Researcher: A phenylalanine on a target helix touches both CDR1 and CDR3 of this nanobody. The target is a PAS fold-3 domain-containing protein from Alishewanella.

Target sequence: MLEKYSQLTPGAFFILERDKVGDYRLPSASESIYRITGYSAKTLKRKPHLFFVNVHPDDILQLQQQIQLSGRELQQLYVKCRFLHAAGHWVWLSIKAAPQYLNSGVRWCGFTYVVNPQA

Starting nanobody: QVQLVESGGGLVQPGGSLRLSCVDSRSLIFLSNLNWYRQAPGKERELVAALKAWGTADYADSVKGRFTISRDNAKNTVYLQMRDLKPEDTAVYYCNLRYPFRGLDDPWGQGTQVTVSS

Folding the sequences together gives this model.
């Protein structure tokens, strides 16, 4: 029996926002973000910098450039990067997000999940 | 607690060079707007160089062509390369970061003295 109609790949939805002065916040994420990153959605809402500071130093410039391009051109954000899980090990994340303009800045509605480097 | 540490200041003759360094203990320089300020005794603090998170650099007219701001994200370090130093460059130099997150204080260092005299 193959009942996989609503089975989801372990991943998390999130909202990322950047205001007109360039400040980021993470107002919302699904609870599965905790398994993926080791930080709860509540923690990331209070301390959104944790999502960025834990990205591997060699990957963060590309991520920053893709976020800026995505917000400027309203292009889909698509990037893979290494993230230091709160438990102390690296995971590869695939990150996809669609930008939209708000009166107050840019909002990305996105999805992230762990990938295997061989996948 | 001090979150930024400047170094590389000193005494140098006119025409000389120094490279100032600033290390960020929070490791957020890669997302930050980066600034170098200086303050001579009895004068107002002035912006000397700024590097935006996207890598666009701006300089005060008095140092343009002589100073270069840069960063090394892997070392969490901001640099100010100063060349052709003049006596009027004598000041305490401060680095400052503007973090792109509400609720984080924008850190300042305690400064490093640069003295240009013969």
């Amino acid at each position: 029996m193959l009942e996989k109609y609503s089975q989801l790949t372990p991943g998390a939805f999130f909202i990322l926002e950047r205001d007109k002065v360039g400040d980021y916040r993470l107002p919302s994420a699904s609870e599965s973000i905790y398994r993926i990153t080791g930080y709860s959605a509540k923690t990331l809402k209070r301390k959104p910098h944790l999502f960025f500071v834990n990205v591997h130093p060699d990957d963060i410039l590309q991520l920053q450039q893709q976020i800026q391009l995505s917000g400027r051109e309203l292009q889909q954000l698509y990037v893979k990067c290494r993230f230091l899980h709160a438990a102390g090990h690296w995971v590869w994340l695939s990150i996809k997000a669609a930008p939209q303009y708000l009166n107050s800045g840019v909002r990305w509605c996105g999805f992230t999940y762990v990938v295997n480097p061989q996948a | 607690q001090v979150q930024l540490v400047e170094s590389g200041g000193g005494l140098v003759q006119p025409g000389g060079s120094l490279r100032l360094s600033c290390v960020d203990s929070r490791s957020l320089i890669f997302l930050s707007n980066l600034n170098w300020y200086r303050q001579a005794p009895g004068k107002e603090r002035e912006l000397v160089a700024a590097l935006k998170a996207w890598g666009t650099a701006d300089y005060a007219d008095s140092v343009k062509g002589r100073f270069t701001i840069s960063r090394d994200n892997a070392k969490n370090t901001v640099y100010l390369q100063m060349r052709d130093l003049k006596p009027e460059d004598t000041a305490v130099y401060y680095c400052n970061l503007r973090y792109p997150f509400r609720g984080l204080d924008d850190p300042w260092g305690q400064g490093t003295q640069v003295t240009v005299s013969s």

Modeller: That is target Phe52, met by binder Phe30, Leu31 and Phe101. The site also includes a strand region around target Asp19, Asp23 and Tyr24. Nanobody numbering is sequential, not Kabat. All structures and outcomes here are computed, not measured.

Researcher: Would ordering Phe30Ala + Leu31Phe give me a better binder?

Modeller: Yes, a better one is predicted. In CDR1, Ala30 gives up target Phe52 but keeps Ile60. Phe31 holds Phe52 and extends to Ile60, Leu63 and Gln64, so the ring may cover this largely hydrophobic patch better from there. Binder Arg102 also no longer sits near the like charge of target Arg25. Both swaps enter the parent sequence, the best design so far.

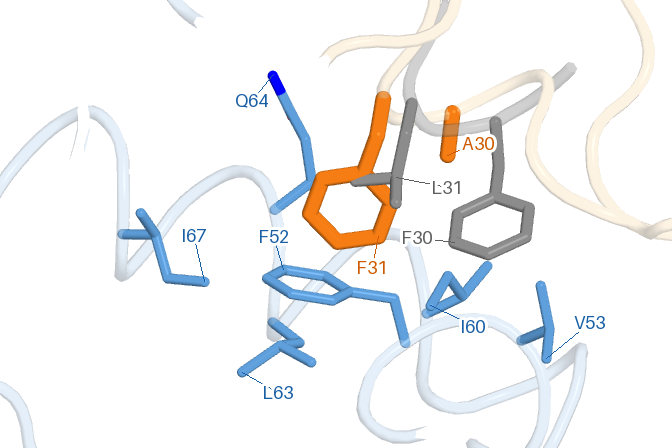
Leu31Phe and Phe30Ala near target Phe52, Ile60 and Gln64, with old side chains gray, new ones orange and target residues blue. Dashes in these pictures mark polar contacts in a single prediction; the text goes by what most predictions agree on, which may be fewer bonds.

Researcher: Assume Pro100Val + Arg102Met are introduced. Is binding predicted to drop?

Modeller: Yes, sharply, and no reliable pose emerges. In the parent's CDR3, Pro100 makes a backbone hydrogen bond with target Tyr24, and Arg102 forms a salt bridge with Asp19. Methionine cannot supply that charge, and valine may reshape the loop.

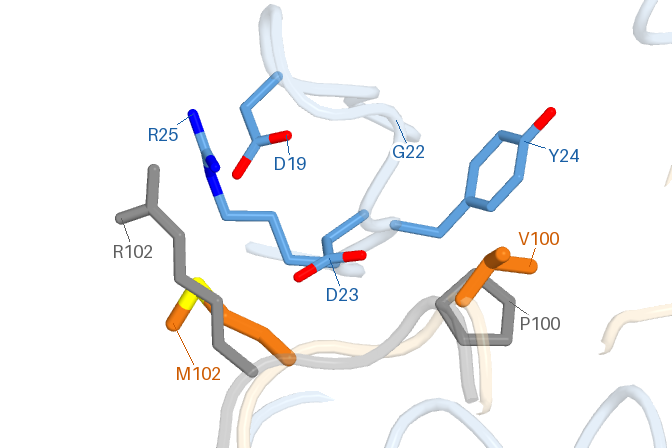
Arg102Met and Pro100Val beside target Asp19, Asp23 and Tyr24.

Researcher: Is Phe31Met + Tyr99Phe + Phe101Ile predicted to strengthen or weaken binding?

Modeller: To weaken it greatly, with no trustworthy placement. Tyr99 only grazes target Asp23, but Phe101 nestles against Tyr24, Pro48, His49 and Phe52. Removing its ring along with Phe31's probably strips much of the hydrophobic core.

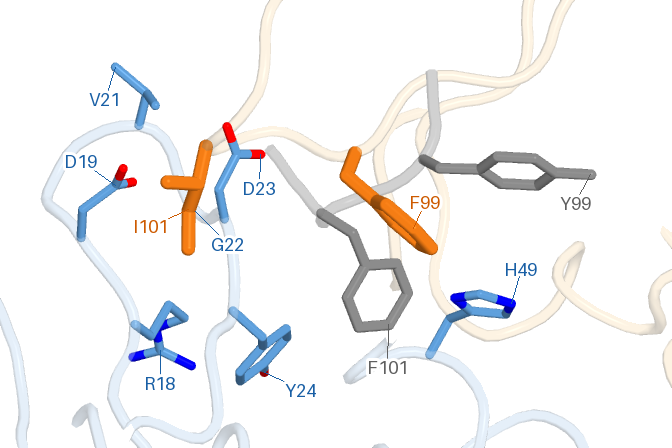
Phe101Ile and Tyr99Phe, laid onto the parent's pose, near target Asp23, Tyr24 and His49.

Researcher: Is binding enhanced by Ala30Val + Pro100Asn + Arg102Tyr + Leu104Val?

Modeller: Yes, it is predicted to be. Val30 adds target Leu61 and Gln64 to its Ile60 contact, with a backbone hydrogen bond to Gln64. Asn100 keeps the backbone bond to Tyr24, and Val104 stays on His49. Tyr102 trades the Asp19 salt bridge for a hydrogen bond, lies along Asp19, Asp23, Tyr24 and Arg25, and makes its own backbone bond to Tyr24. A neutral ring with a polar tip plausibly suits that mix of charges, though no swap is isolated. Binder Phe31 also gains Tyr24 while losing Leu63. This becomes the parent.

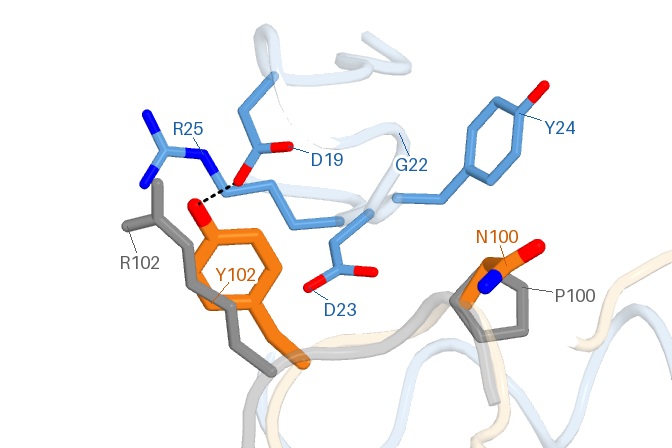
Arg102Tyr and Pro100Asn against target Asp19, Asp23, Tyr24 and Arg25.

Researcher: Is binding preserved with Ser27Thr + Val30Ile + Phe101Leu?

Modeller: No, predicted binding falls steeply, and the pose is uncertain. Ser27 hardly meets target Ile60. Isoleucine could crowd Val30's place by Ile60 and Leu61, while leucine lacks the flat face Phe101 offers the target's rings.

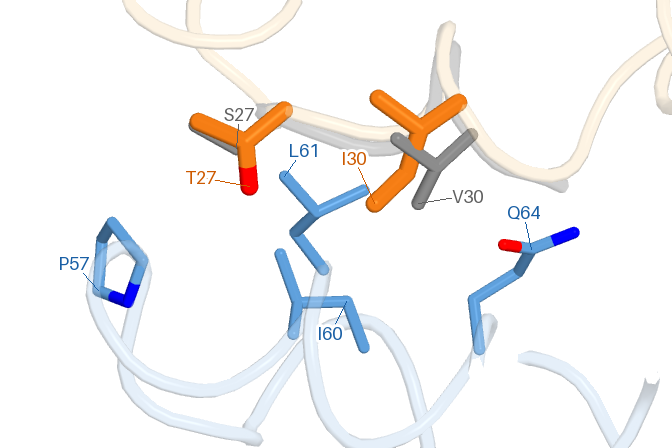
Val30Ile and Ser27Thr, laid onto the parent's pose, near target Ile60, Leu61 and Gln64.

Researcher: Does Val30Ala + Phe31Leu + Tyr102Gly reduce affinity?

Modeller: Yes, predicted affinity plunges, without a dependable pose. Ala30 and Leu31 each appear in earlier designs that dock, but together they shrink the surface offered to the target helices. Glycine also removes the entire side chain lying along target Asp19 and Arg25.

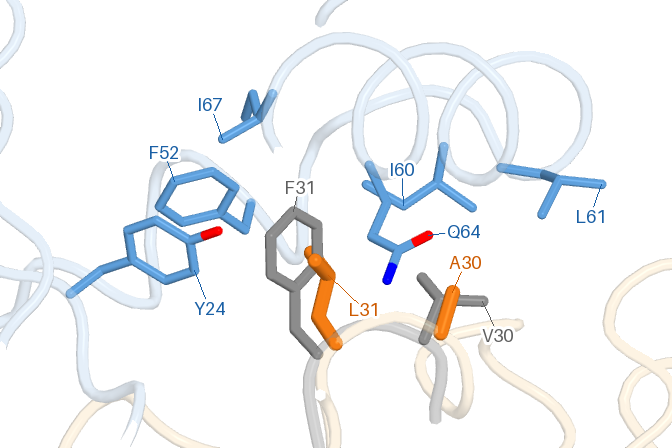
Phe31Leu and Val30Ala by target Phe52, Ile60 and Leu61.

Researcher: Would ordering Ser27Val + Phe101Ile get me a better binder?

Modeller: No, a far worse one is predicted. The pose shifts, Ile101 finds no lasting contact, and Val27 just brushes target Gln64. Binder Leu28 loses target Val53, and Val30 loses Ile60 and Gln64. Since position 27 is peripheral, I infer that Phe101 helps seat the whole nanobody.

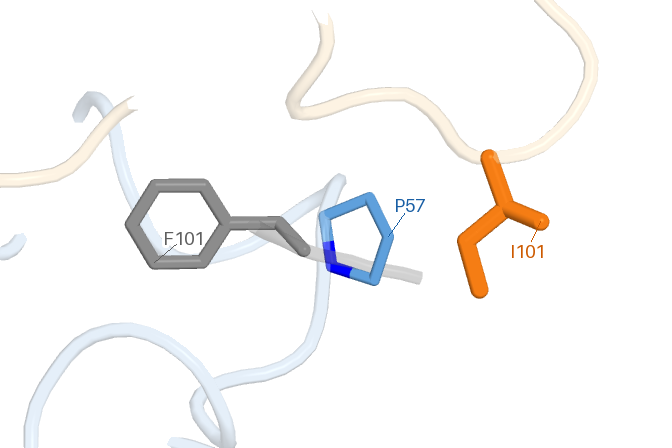
Phe101Ile near target Pro57, with the parent laid onto the variant's pose.

Researcher: With Arg26Gly + Phe31Leu + Tyr102Phe + Val104Ile, is binding predicted to drop?

Modeller: Yes, heavily, with no credible pose. Arg26 only skims target Val53, and Ile104 adds bulk beside His49. Phe102 lacks the hydroxyl suited to bonding with Asp19, but Phe31's ring goes too, so the hydroxyl's own worth stays unknown.

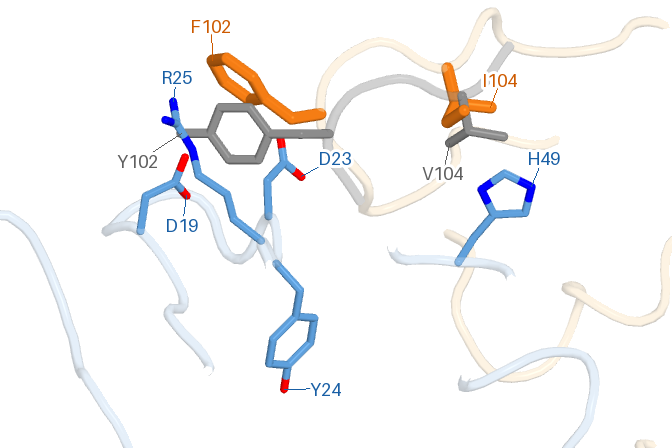
Tyr102Phe and Val104Ile beside target Asp19, Arg25 and His49.

Researcher: Does Leu28Ser + Trp54Asn + Tyr102Leu strengthen or weaken binding?

Modeller: It is predicted to weaken it severely, leaving the placement unresolved. In the parent, Leu28 covers target Phe52 and Val53, and CDR2's Trp54 leans on Gln68. Serine offers little hydrophobic surface, and Leu102's side chain cannot hydrogen bond to Asp19. Either might matter.

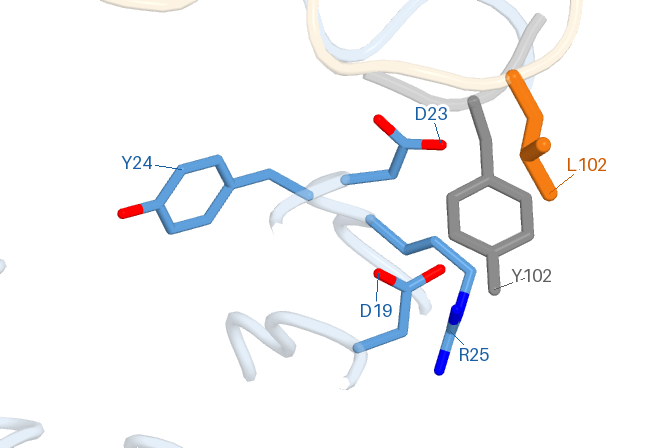
Tyr102Leu beside target Asp19, Asp23, Tyr24 and Arg25.

Researcher: Is binding enhanced by Trp54Thr + Arg98Tyr?

Modeller: No, it is predicted to diminish. Thr54 loses touch with target Gln68. Tyr98 rests on Asp23 and hydrogen bonds to it, replacing arginine's salt bridge. This step cannot separate those losses from a poor fit of the new side chains.

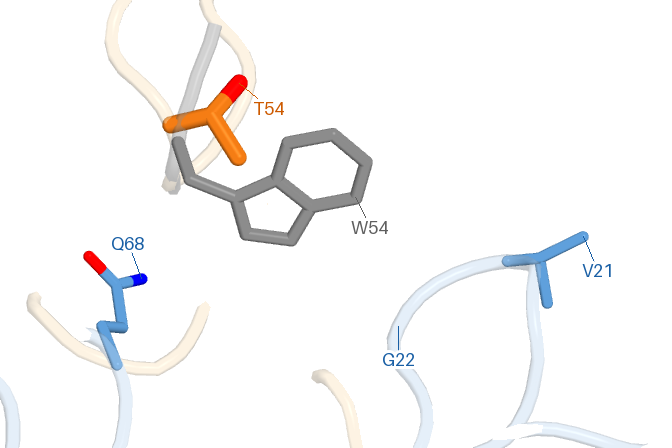
Trp54Thr near target Val21, Gly22 and Gln68.

Researcher: Is binding preserved with Tyr99Leu + Asn100Ser?

Modeller: No, it is much reduced in the prediction. Yet Leu99 still grazes target Asp23, and Ser100 keeps the backbone bond to Tyr24. The contacts don't explain it; perhaps the original side chains support CDR3's shape.

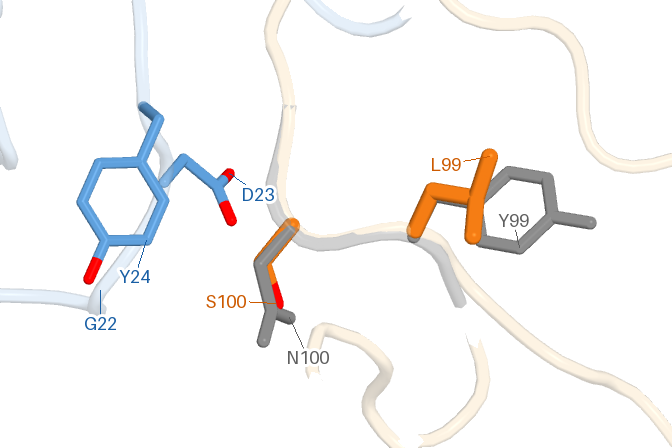
Asn100Ser and Tyr99Leu by target Gly22, Asp23 and Tyr24.

Researcher: Does Phe31Leu + Trp54Gln + Asn100Leu reduce affinity?

Modeller: Yes, computed affinity drops a long way, and no convincing pose remains. Phe31 spans target Tyr24, Phe52, Ile60, Gln64 and Ile67, probably too wide a reach for leucine. Trp54's ring leaves Gln68, and Leu100 might disturb the backbone pairing with Tyr24.

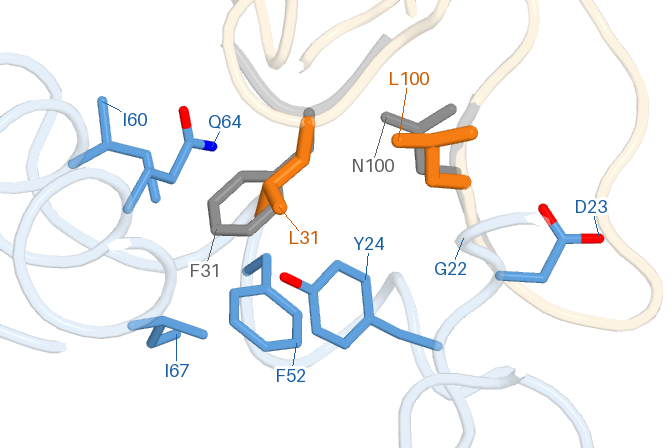
Phe31Leu and Asn100Leu near target Tyr24, Phe52 and Ile60.

Researcher: Would Leu28Gln + Asn100Asp + Val104Ile be a better binder to order?

Modeller: No, it is expected to be much worse, and it docks unreliably. Gln28 brings a polar group to target Phe52 and Val53, Asp100 puts negative charge near Asp23, and Ile104 enlarges the residue facing His49. Any could contribute.

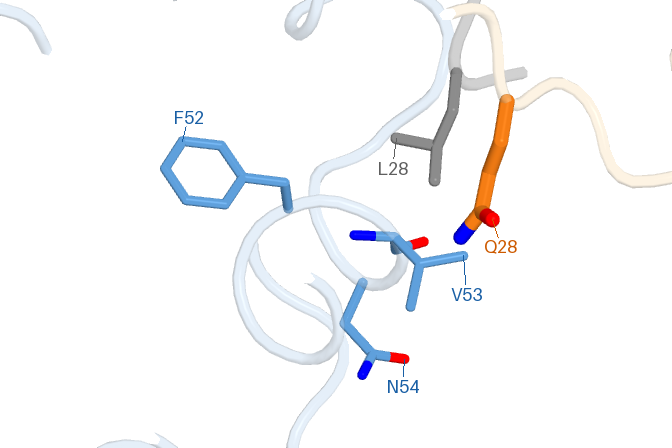
Leu28Gln, laid onto the parent's pose, by target Phe52, Val53 and Asn54.

Researcher: Assume Arg26Trp + Leu28Met + Arg98Pro + Tyr102Trp. Is binding predicted to drop?

Modeller: Yes, drastically, with no clear pose. Positions 26 and 28 both border target Val53. Proline forfeits Arg98's salt bridge to Asp23 and constrains the backbone, while tryptophan may not fit where Tyr102 meets Asp19.

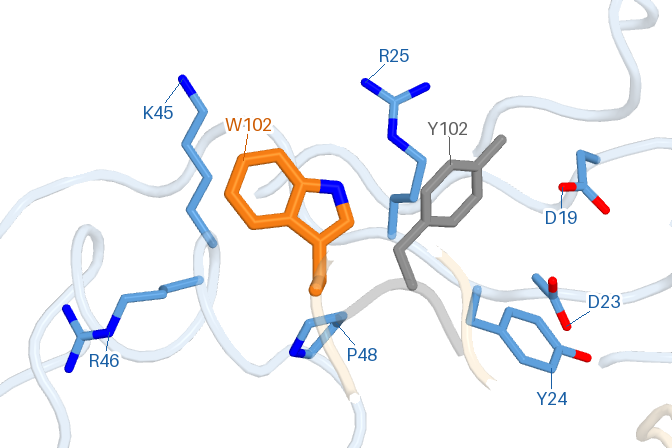
Tyr102Trp among target Asp19, Tyr24, Arg25 and Arg46.

Researcher: Is Arg26Glu + Trp54Asp + Arg98His predicted to strengthen or weaken binding?

Modeller: To strengthen it. Glu26 still just skims target Val53, Asp54 loses Gln68, and His98 replaces the Asp23 salt bridge with a hydrogen bond and packing. Binder Leu28 moves from target Phe52 to His49. These contacts don't account well for the gain, but they show that neither Trp54 nor the salt bridge is essential. Similar losses accompany Trp54Thr + Arg98Tyr, so the particular replacements or Glu26 presumably make the difference. All three swaps are carried forward.

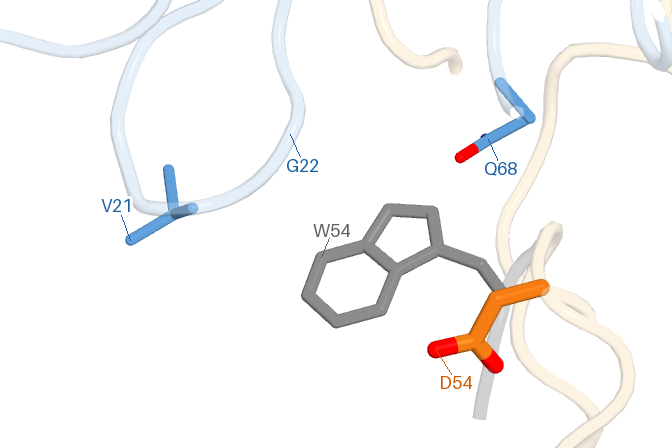
Trp54Asp near target Val21, Gly22 and Gln68.

Researcher: Is binding enhanced by Ala57Thr + Asp58Thr?

Modeller: No, predicted binding is essentially unaltered. Neither CDR2 position makes a persistent target contact before or after, which fits the lack of effect. The parent sequence stays.

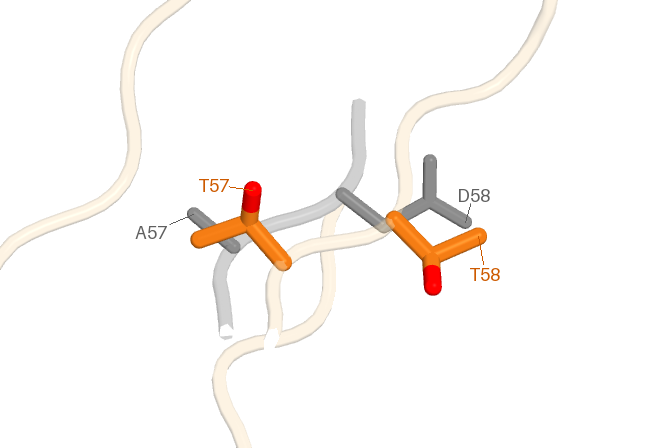
Ala57Thr and Asp58Thr, with no target residue close enough to draw.

Researcher: Is binding preserved with Phe31Ser + Tyr102Asp + Val104Thr?

Modeller: No, it is predicted to fall greatly, with no settled pose. Serine likely leaves a gap by target Phe52 and Ile60, Asp102 would face the like charges of Asp19 and Asp23, and threonine makes the side chain at His49 more polar.

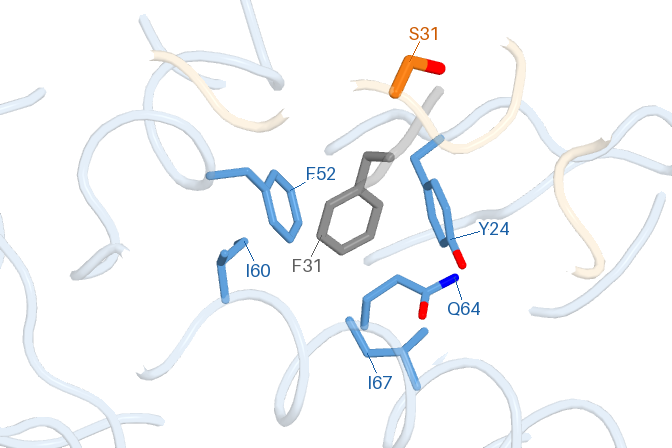
Phe31Ser, laid onto the parent's pose, by target Tyr24, Phe52 and Ile60.

Researcher: Which design comes out best overall?

Modeller: The one carrying Arg26Glu + Phe30Val + Leu31Phe + Trp54Asp + Arg98His + Pro100Asn + Arg102Tyr + Leu104Val. It is predicted to bind far better than the start, though its modelled interface is only moderately confident.

Final nanobody: QVQLVESGGGLVQPGGSLRLSCVDSESLIVFSNLNWYRQAPGKERELVAALKADGTADYADSVKGRFTISRDNAKNTVYLQMRDLKPEDTAVYYCNLHYNFYGVDDPWGQGTQVTVSS

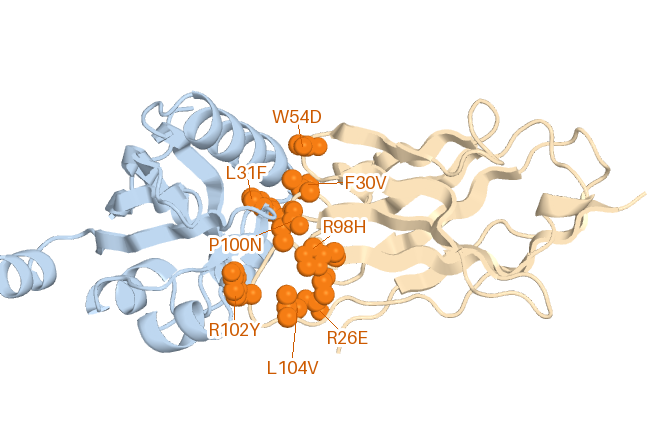
The whole final complex, target pale blue and binder pale orange, with side chains that differ from the start as orange spheres.

Researcher: What does this target want from a binder?

Modeller: The predictions favor phenylalanines at binder positions 31 and 101, both meeting target Tyr24 and Phe52. Around them go aliphatic side chains: Leu28 on His49 and Val53, Val30 on Ile60 and Leu61, and Val104 on His49. Along the target strands, they favor Tyr102 bonding to Asp19, His98 bonding to Asp23, and the backbones of binder Asn100 and Tyr102 pairing with Tyr24. CDR2 needs no steady contact.

They disfavor removing either phenylalanine ring, replacing Tyr102, making position 28 polar, or changing Tyr99 and Asn100 together. Every step combines swaps, so each single-position preference remains an inference.